The target is a DUF6966 domain-containing protein.

Target sequence: MKNEIENLESIIEKLIALFEEFNLKKWEKAYKNMLLCLQEDPEYAKYQLRISFGGMGSFNDLILHRDGIALIEENDYLNELRDKLYAHLT

Starting minibinder sequence: NREIREELPEVARVYLKANEIASNYFLGKYFAGDPDADANFREGIAAFLAEEVPDSEAEGLDPEGQYELFARVFDATKAETLRLLRLLRQ

A model of the two together, with the target as the first chain:
Amino acid sequence: MKNEIENLESIIEKLIALFEEFNLKKWEKAYKNMLLCLQEDPEYAKYQLRISFGGMGSFNDLILHRDGIALIEENDYLNELRDKLYAHLT
Amino acid sequence: NREIREELPEVARVYLKANEIASNYFLGKYFAGDPDADANFREGIAAFLAEEVPDSEAEGLDPEGQYELFARVFDATKAETLRLLRLLRQ
């Protein structure tokens, strides 16, 4: 039986792996910090995660690319993870 | 479909440059606590407009006008990039 924290951890770990693959170091660092916080203070971690969805330049504006070329399948996967994450935060 | 594949790289390139500037601001401001986030954002906006927008549109703008133009270009290139990505999937 999987709980809310385990679901969040799974999604965040997959996002971190995407950030690593695409060399998005600042996003990777931000989400690694939120992942570490999730066990000790899950409500604060969820608050930080919610912040990442709002405003110009937020997580919602992110598009994966390689050599300046926007990708299709990888962005579909990102969108799936983004939707799942948002659903767990609201 | 081949026209979309040719149009998408250029509009995505512009969006990706704008998004790099905006995401660096967002992460610096809200997650890193960077006291220079606002100043760096203004500098990034000015450089972006000088490179990507005709001088006739950018000339003479104060920092607030530059931000407003940047936000319009950001929104327009994001929307067009997403529109073209959706068309490639049909």

All structures and changes in binding described here are computed predictions rather than measurements.

## Candidate 1: A22->K and F74->L

With A22->K and F74->L, the binder is expected to bind far less tightly. In the starting design, A22 on binder helix 1 and F74 on helix 3 both rest against target M56, and F74 also meets target D61. The candidate cannot be placed reliably on the target, so its contacts are unknown, and neither substitution can be blamed alone. The starting design remains the running best.

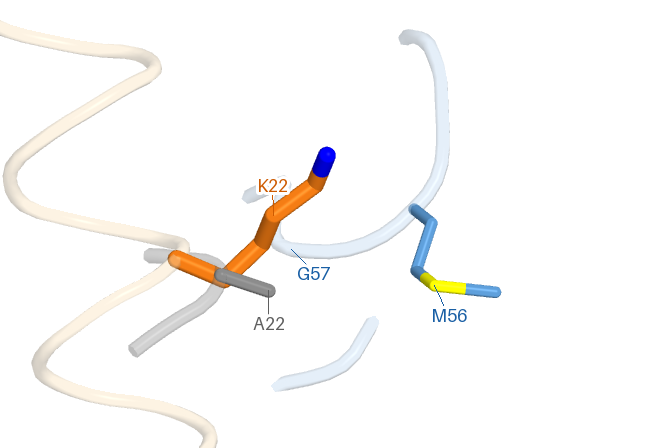
Binder A22->K near target M56 and G57, with the old side chain in gray, the new one in orange and target residues in blue. Each close-up shows one of several predicted models, with close polar atoms joined by dashes; the discussion ignores those that don't recur across predictions.

## Candidate 2: F26->Y

The F26->Y mutant is predicted to bind less avidly than the running best. On helix 1, F26 lies against target W27, I51, S52, G54, G57 and S58. Tyrosine forms a hydrogen bond to the I51 backbone but gives up S52 and G54, while binder F31 loses target I51 and S52. Accommodating the hydroxyl probably disturbs the fit of both rings, and F26 is kept.

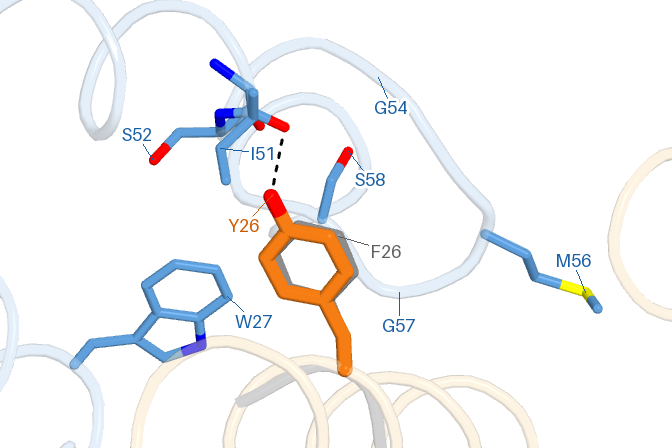
Binder F26->Y among target W27, I51, S52, G54, G57 and S58.

## Candidate 3: A22->K and Y67->T

For A22->K with Y67->T, the takeaway is that predicted binding deteriorates sharply. Both original residues touch target M56, Y67 doing so from helix 3, and no dependable complex emerges once they are replaced. The lysine shared with candidate 1 is a suspect, although neither pair isolates it. Both substitutions are discarded.

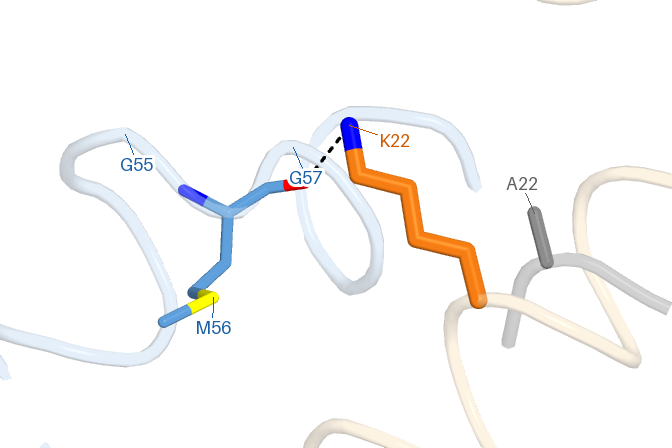
Binder A22->K beside target G55, M56 and G57.

## Candidate 4: A22->R

In this model, A22->R appears to leave the binder much worse at binding the target. This single substitution is enough to leave the bound arrangement uncertain. The alanine methyl group sits against target M56, in a space that is probably too confined for a long, charged side chain. A22 stays.

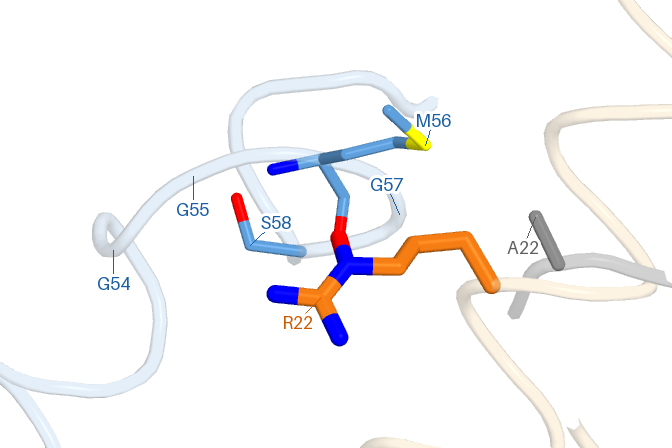
Binder A22->R next to the target loop from G54 to S58.

## Candidate 5: A12->I and Y15->R

Should A12->I and Y15->R be adopted, the target is expected to be held about equally tightly. On helix 1, A12 only grazes target A70, whereas isoleucine reaches both G68 and A70. Arginine preserves the hydrogen bond from position 15 to the target D61 backbone but lacks tyrosine's contact with I63. Binder L16, S23 and L88 also lose target G68, G57 and I72, respectively. Gains and losses may cancel, and neither substitution is carried forward.

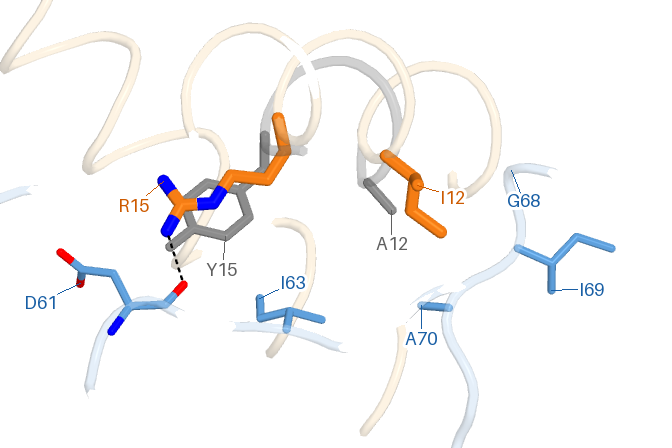
Binder A12->I and Y15->R with target D61, I63, G68, I69 and A70.

## Candidate 6: R89->Y

With R89->Y, the binder is expected to bind about as tightly as before. R89, at the end of helix 3, leans on target I72 and forms a salt bridge with D76, while tyrosine retains only I72. Elsewhere, binder E6 and L8 gain backbone hydrogen bonds to target A70 and G68, as binder L16 and F31 lose target G68 and I51. The new bonds may offset the missing salt bridge. The running best keeps R89.

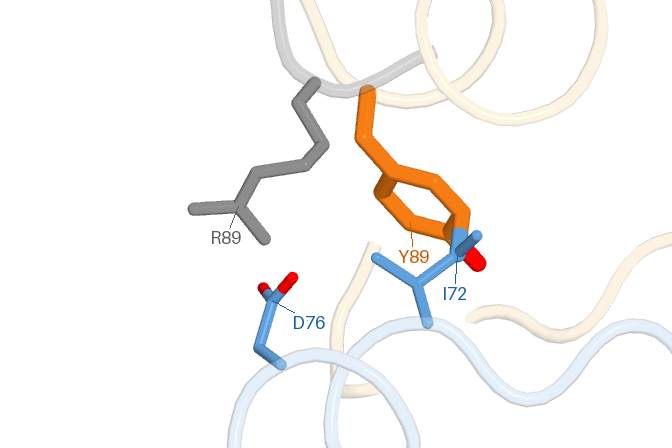
Binder R89->Y facing target I72 and D76.

## Candidate 7: N19->D

The N19->D mutant is predicted to bind more avidly than the running best. Both side chains reach from helix 1 to target D61, but aspartate brings a negative charge close to another, which is normally unfavorable. Binder L16 also loses target G68. These contacts do not explain the gain. The candidate becomes the running best, carrying D19 forward.

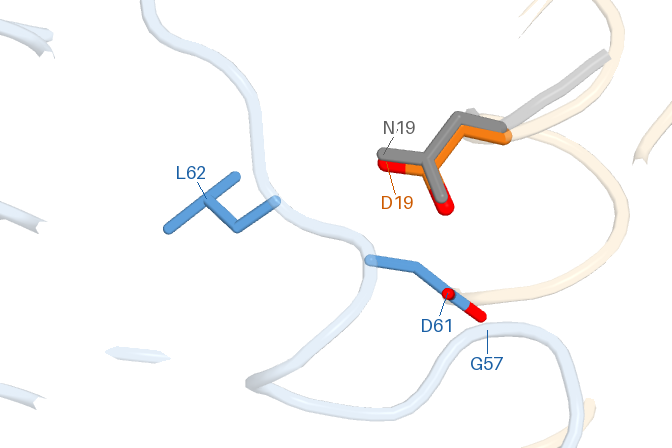
Binder N19->D near target G57, D61 and L62.

## Candidate 8: L85->M

The computed result for L85->M is that binding improves. Leucine at this helix 3 position touches only target A70, whereas methionine also reaches I63, I72 and N75. Its longer, flexible side chain probably follows this largely nonpolar surface more closely. Binder R89 loses some packing against target D76 but keeps the salt bridge. M85 joins D19 in the running best.

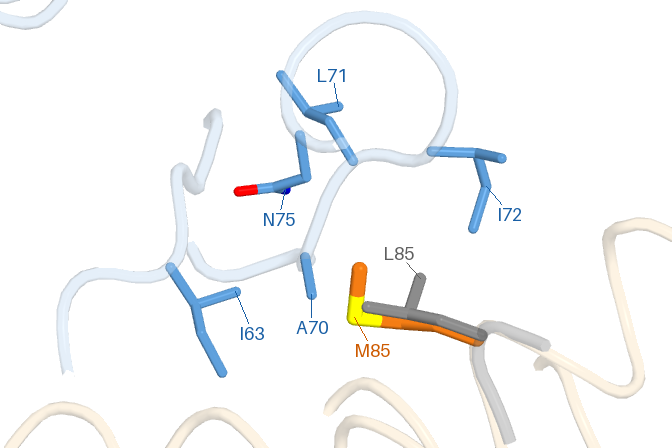
Binder L85->M among target I63, A70, L71, I72 and N75.

## Candidate 9: A22->Q

In this model, A22->Q appears to make the binder far worse at binding. Glutamine still touches target M56 and extends to G57, but binder K78 loses a hydrogen bond to the target N60 backbone. Because neutral glutamine fares badly, as do arginine and the lysine-containing pairs, bulk or polarity is a likelier cause than charge alone. A22 is retained.

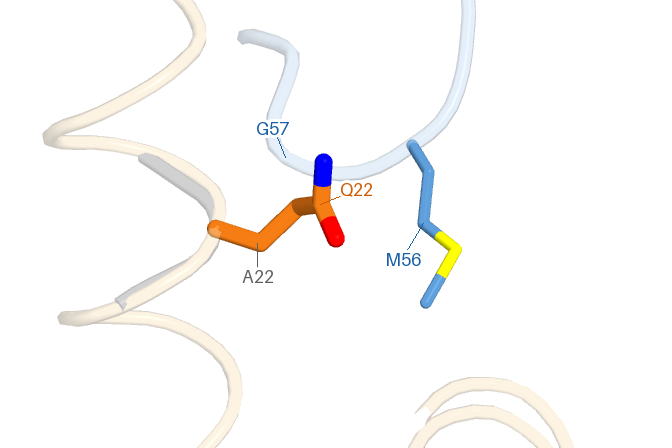
Binder A22->Q beside target M56 and G57.

## Candidate 10: Y67->F

Should Y67->F be adopted, the predicted hold on the target stays about the same. Either ring lies against target M56, and no other contact changes. The hydroxyl therefore seems to add little to what the ring offers the nonpolar methionine. The running best keeps Y67.

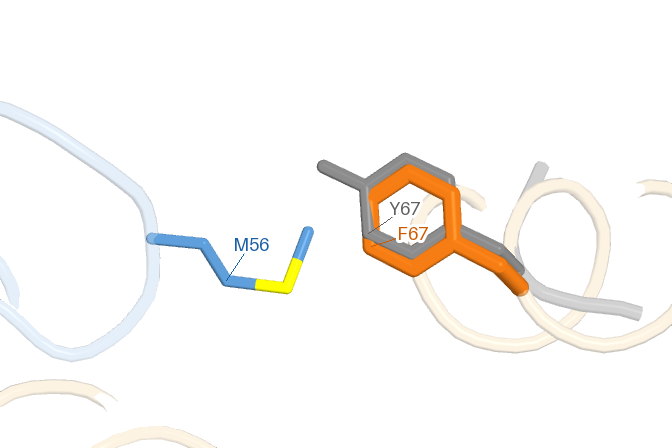
Binder Y67->F with target M56.

## Candidate 11: P9->E and F74->H

With P9->E and F74->H, the binder is expected to bind more tightly. Position 9 on helix 1 stays peripheral, with proline brushing target G68 and I69 and glutamate brushing only I69. Histidine maintains phenylalanine's contacts with target M56 and D61. Binder D19 and K78 gain packing against D61, while binder L82 and M85 lose target I63 and A70, respectively.

A smaller, polar ring may suit a site bordered by both methionine and aspartate, and removing proline may help the helix. Their contributions cannot be separated here, and both substitutions enter the running best.

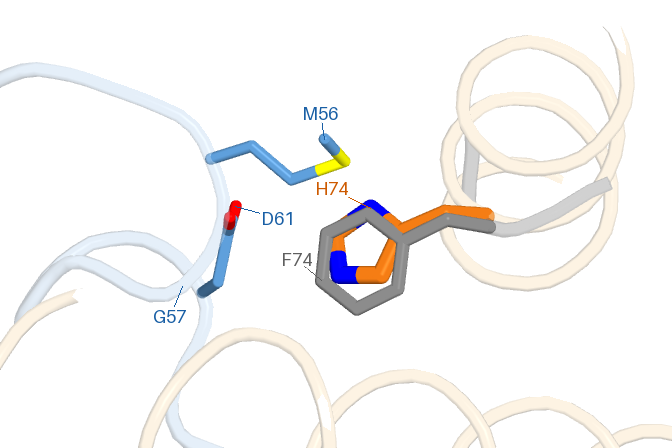
Binder F74->H near target M56, G57 and D61.

## Candidate 12: F70->I

The F70->I mutant is predicted to bind much as the running best does. On helix 3, F70 touches target M56, but isoleucine finds no lasting partner. Binder A71, D19 and F31 also lose target M56, D61 and A30, respectively. Meanwhile, binder R5, L8 and E9 settle against target I69, which may compensate. F70 remains.

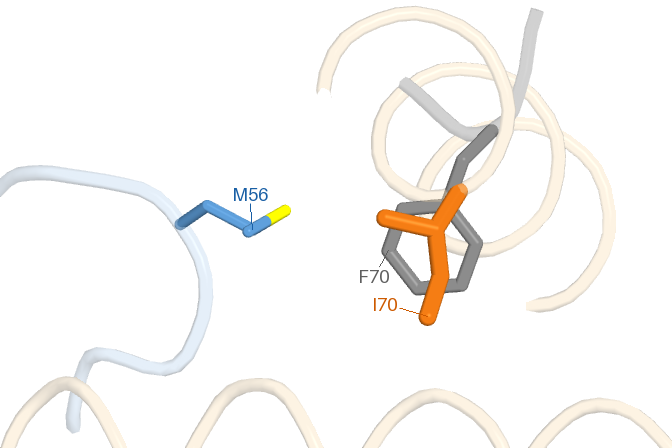
Binder F70->I with target M56.

## Candidate 13: E9->L

For E9->L, the takeaway is that predicted binding holds steady. Glutamate only skims target I69, and leucine makes similarly faint contact with G68 and I69. The gain in candidate 11 thus seems not to require glutamate, although it could still reflect the removal of proline, the arrival of H74, or both. E9 is kept.

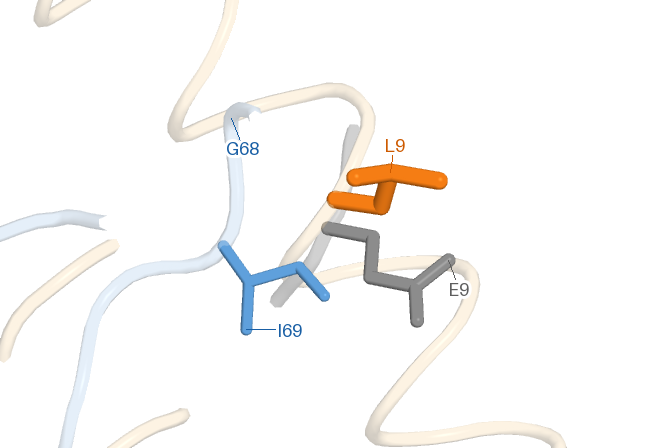
Binder E9->L near target G68 and I69.

## Candidate 14: H74->Y

In this model, H74->Y appears to leave the binder worse at binding the target. Tyrosine keeps the contacts with target M56 and D61 and adds hydrogen bonds to D61 and the G57 backbone. However, binder D19 and A71 lose their packing against target D61 and M56, and binder K78 loses its bond to the target N60 backbone. The larger side chain may displace its neighbors at a cost that the new bonds do not repay. H74 stays.

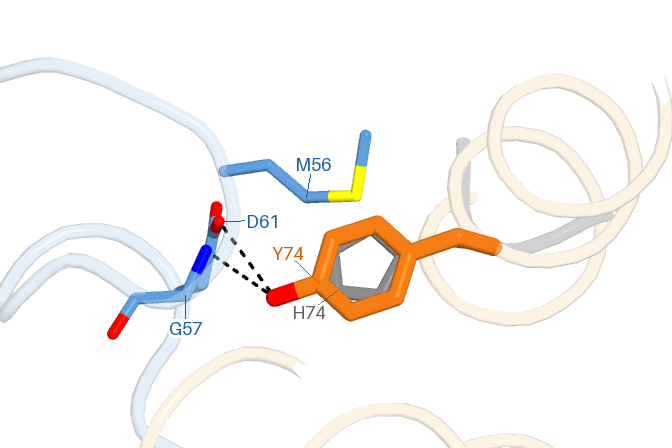
Binder H74->Y beside target M56, G57 and D61.

## Candidate 15: R89->N

Should R89->N be adopted, the target is expected to be held far more weakly. Asparagine still touches target I72 but loses the packing and salt bridge with D76. Binder F31 loses target I51, although binder F41 and M85 gain target M56 and A70.

Tyrosine also gives up the salt bridge in an earlier background, with no clear penalty, so charge is unlikely to be the whole explanation. A large side chain may cover I72 better, or the backbone bonds gained in candidate 6 may make the difference. R89 is retained.

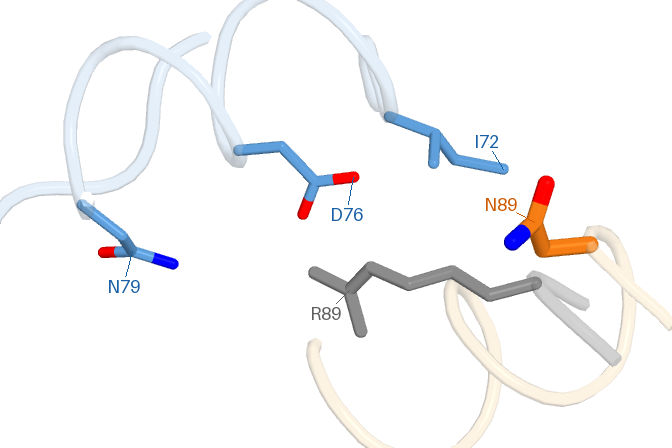
Binder R89->N facing target I72, D76 and N79.

## Candidate 16: L27->G

With L27->G, the binder is expected to bind less tightly. Leucine on helix 1 covers target K26 and W27, and glycine has no side chain to do so. Binder F31 picks up W27 but loses target Q48 and I51, and binder D19 loses its packing against target D61. Reduced nonpolar contact is a plausible cause, perhaps compounded by glycine's tendency to destabilize helices. L27 is kept.

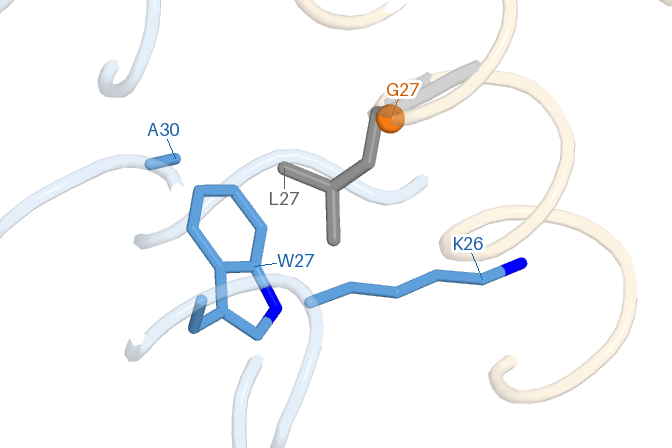
Binder L27->G near target K26, W27 and A30.

## Candidate 17: S23->F

The S23->F mutant is predicted to bind far less avidly than the running best. The small serine on helix 1 sits against target G57. Phenylalanine instead meets target K26 and W27, and binder D19 no longer rests against target D61. The bulky ring probably prevents the helix from seating closely on the target loop, and the substitution is discarded.

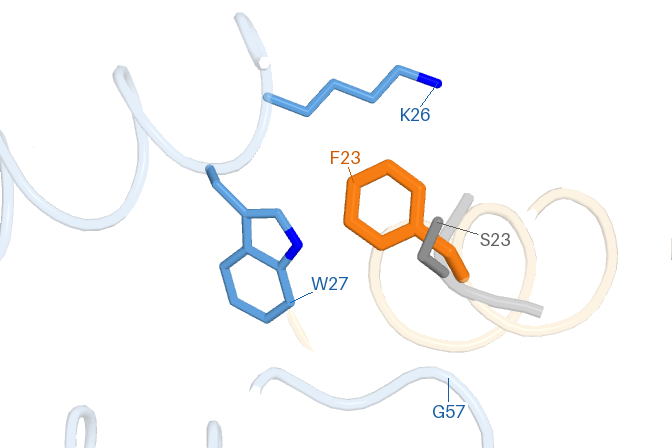
Binder S23->F with target K26, W27 and G57.

## Final design and target preferences

The best design overall is candidate 11, which carries P9->E, N19->D, F74->H and L85->M. It is predicted to bind far better than the starting design, and its interface is modelled with confidence.

Final sequence: NREIREELEEVARVYLKADEIASNYFLGKYFAGDPDADANFREGIAAFLAEEVPDSEAEGLDPEGQYELFARVHDATKAETLRLMRLLRQ

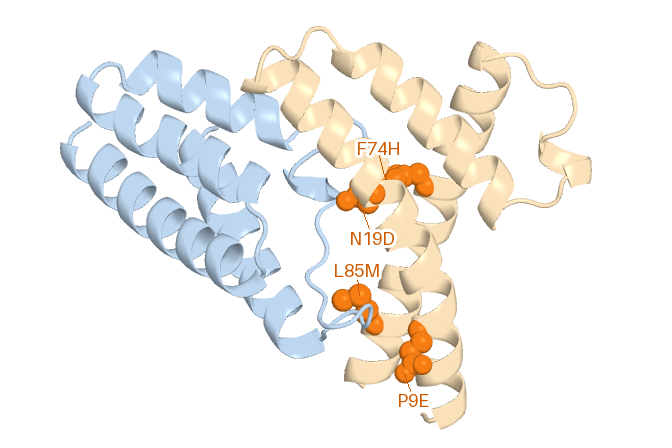
The final complex, with the target in pale blue, the binder in pale orange and the side chains that differ from the start as orange spheres.

The predictions favor a binder that fits closely around target M56 and the adjoining loop. Binder positions 22 and 23 do best with small side chains, alanine and serine. Beside them, nonpolar F26, L27 and F31 cover the target surface around W27 and I51. Binder Y67, F70 and A71 also border M56, with phenylalanine tolerated at 67 and isoleucine at 70.

Around target D61, the favored arrangement combines a backbone-directed hydrogen bond from binder Y15, a salt bridge from K78, aspartate at 19 and a compact ring at 74. The advantage of D19 is unexplained, and the gain over F74 is seen only when H74 arrives with E9. Near target I72 and D76, the predictions favor flexible methionine at binder position 85 and a large residue at 89, either arginine or tyrosine. Peripheral position 9 accepts glutamate or leucine.

The binder substitutions to avoid are long polar residues at 22, a bulky ring at 23, tyrosine at 26 or 74, glycine at 27 and asparagine at 89. Against this target, an added hydrogen bond is not predicted to help when it comes at the expense of the surrounding fit.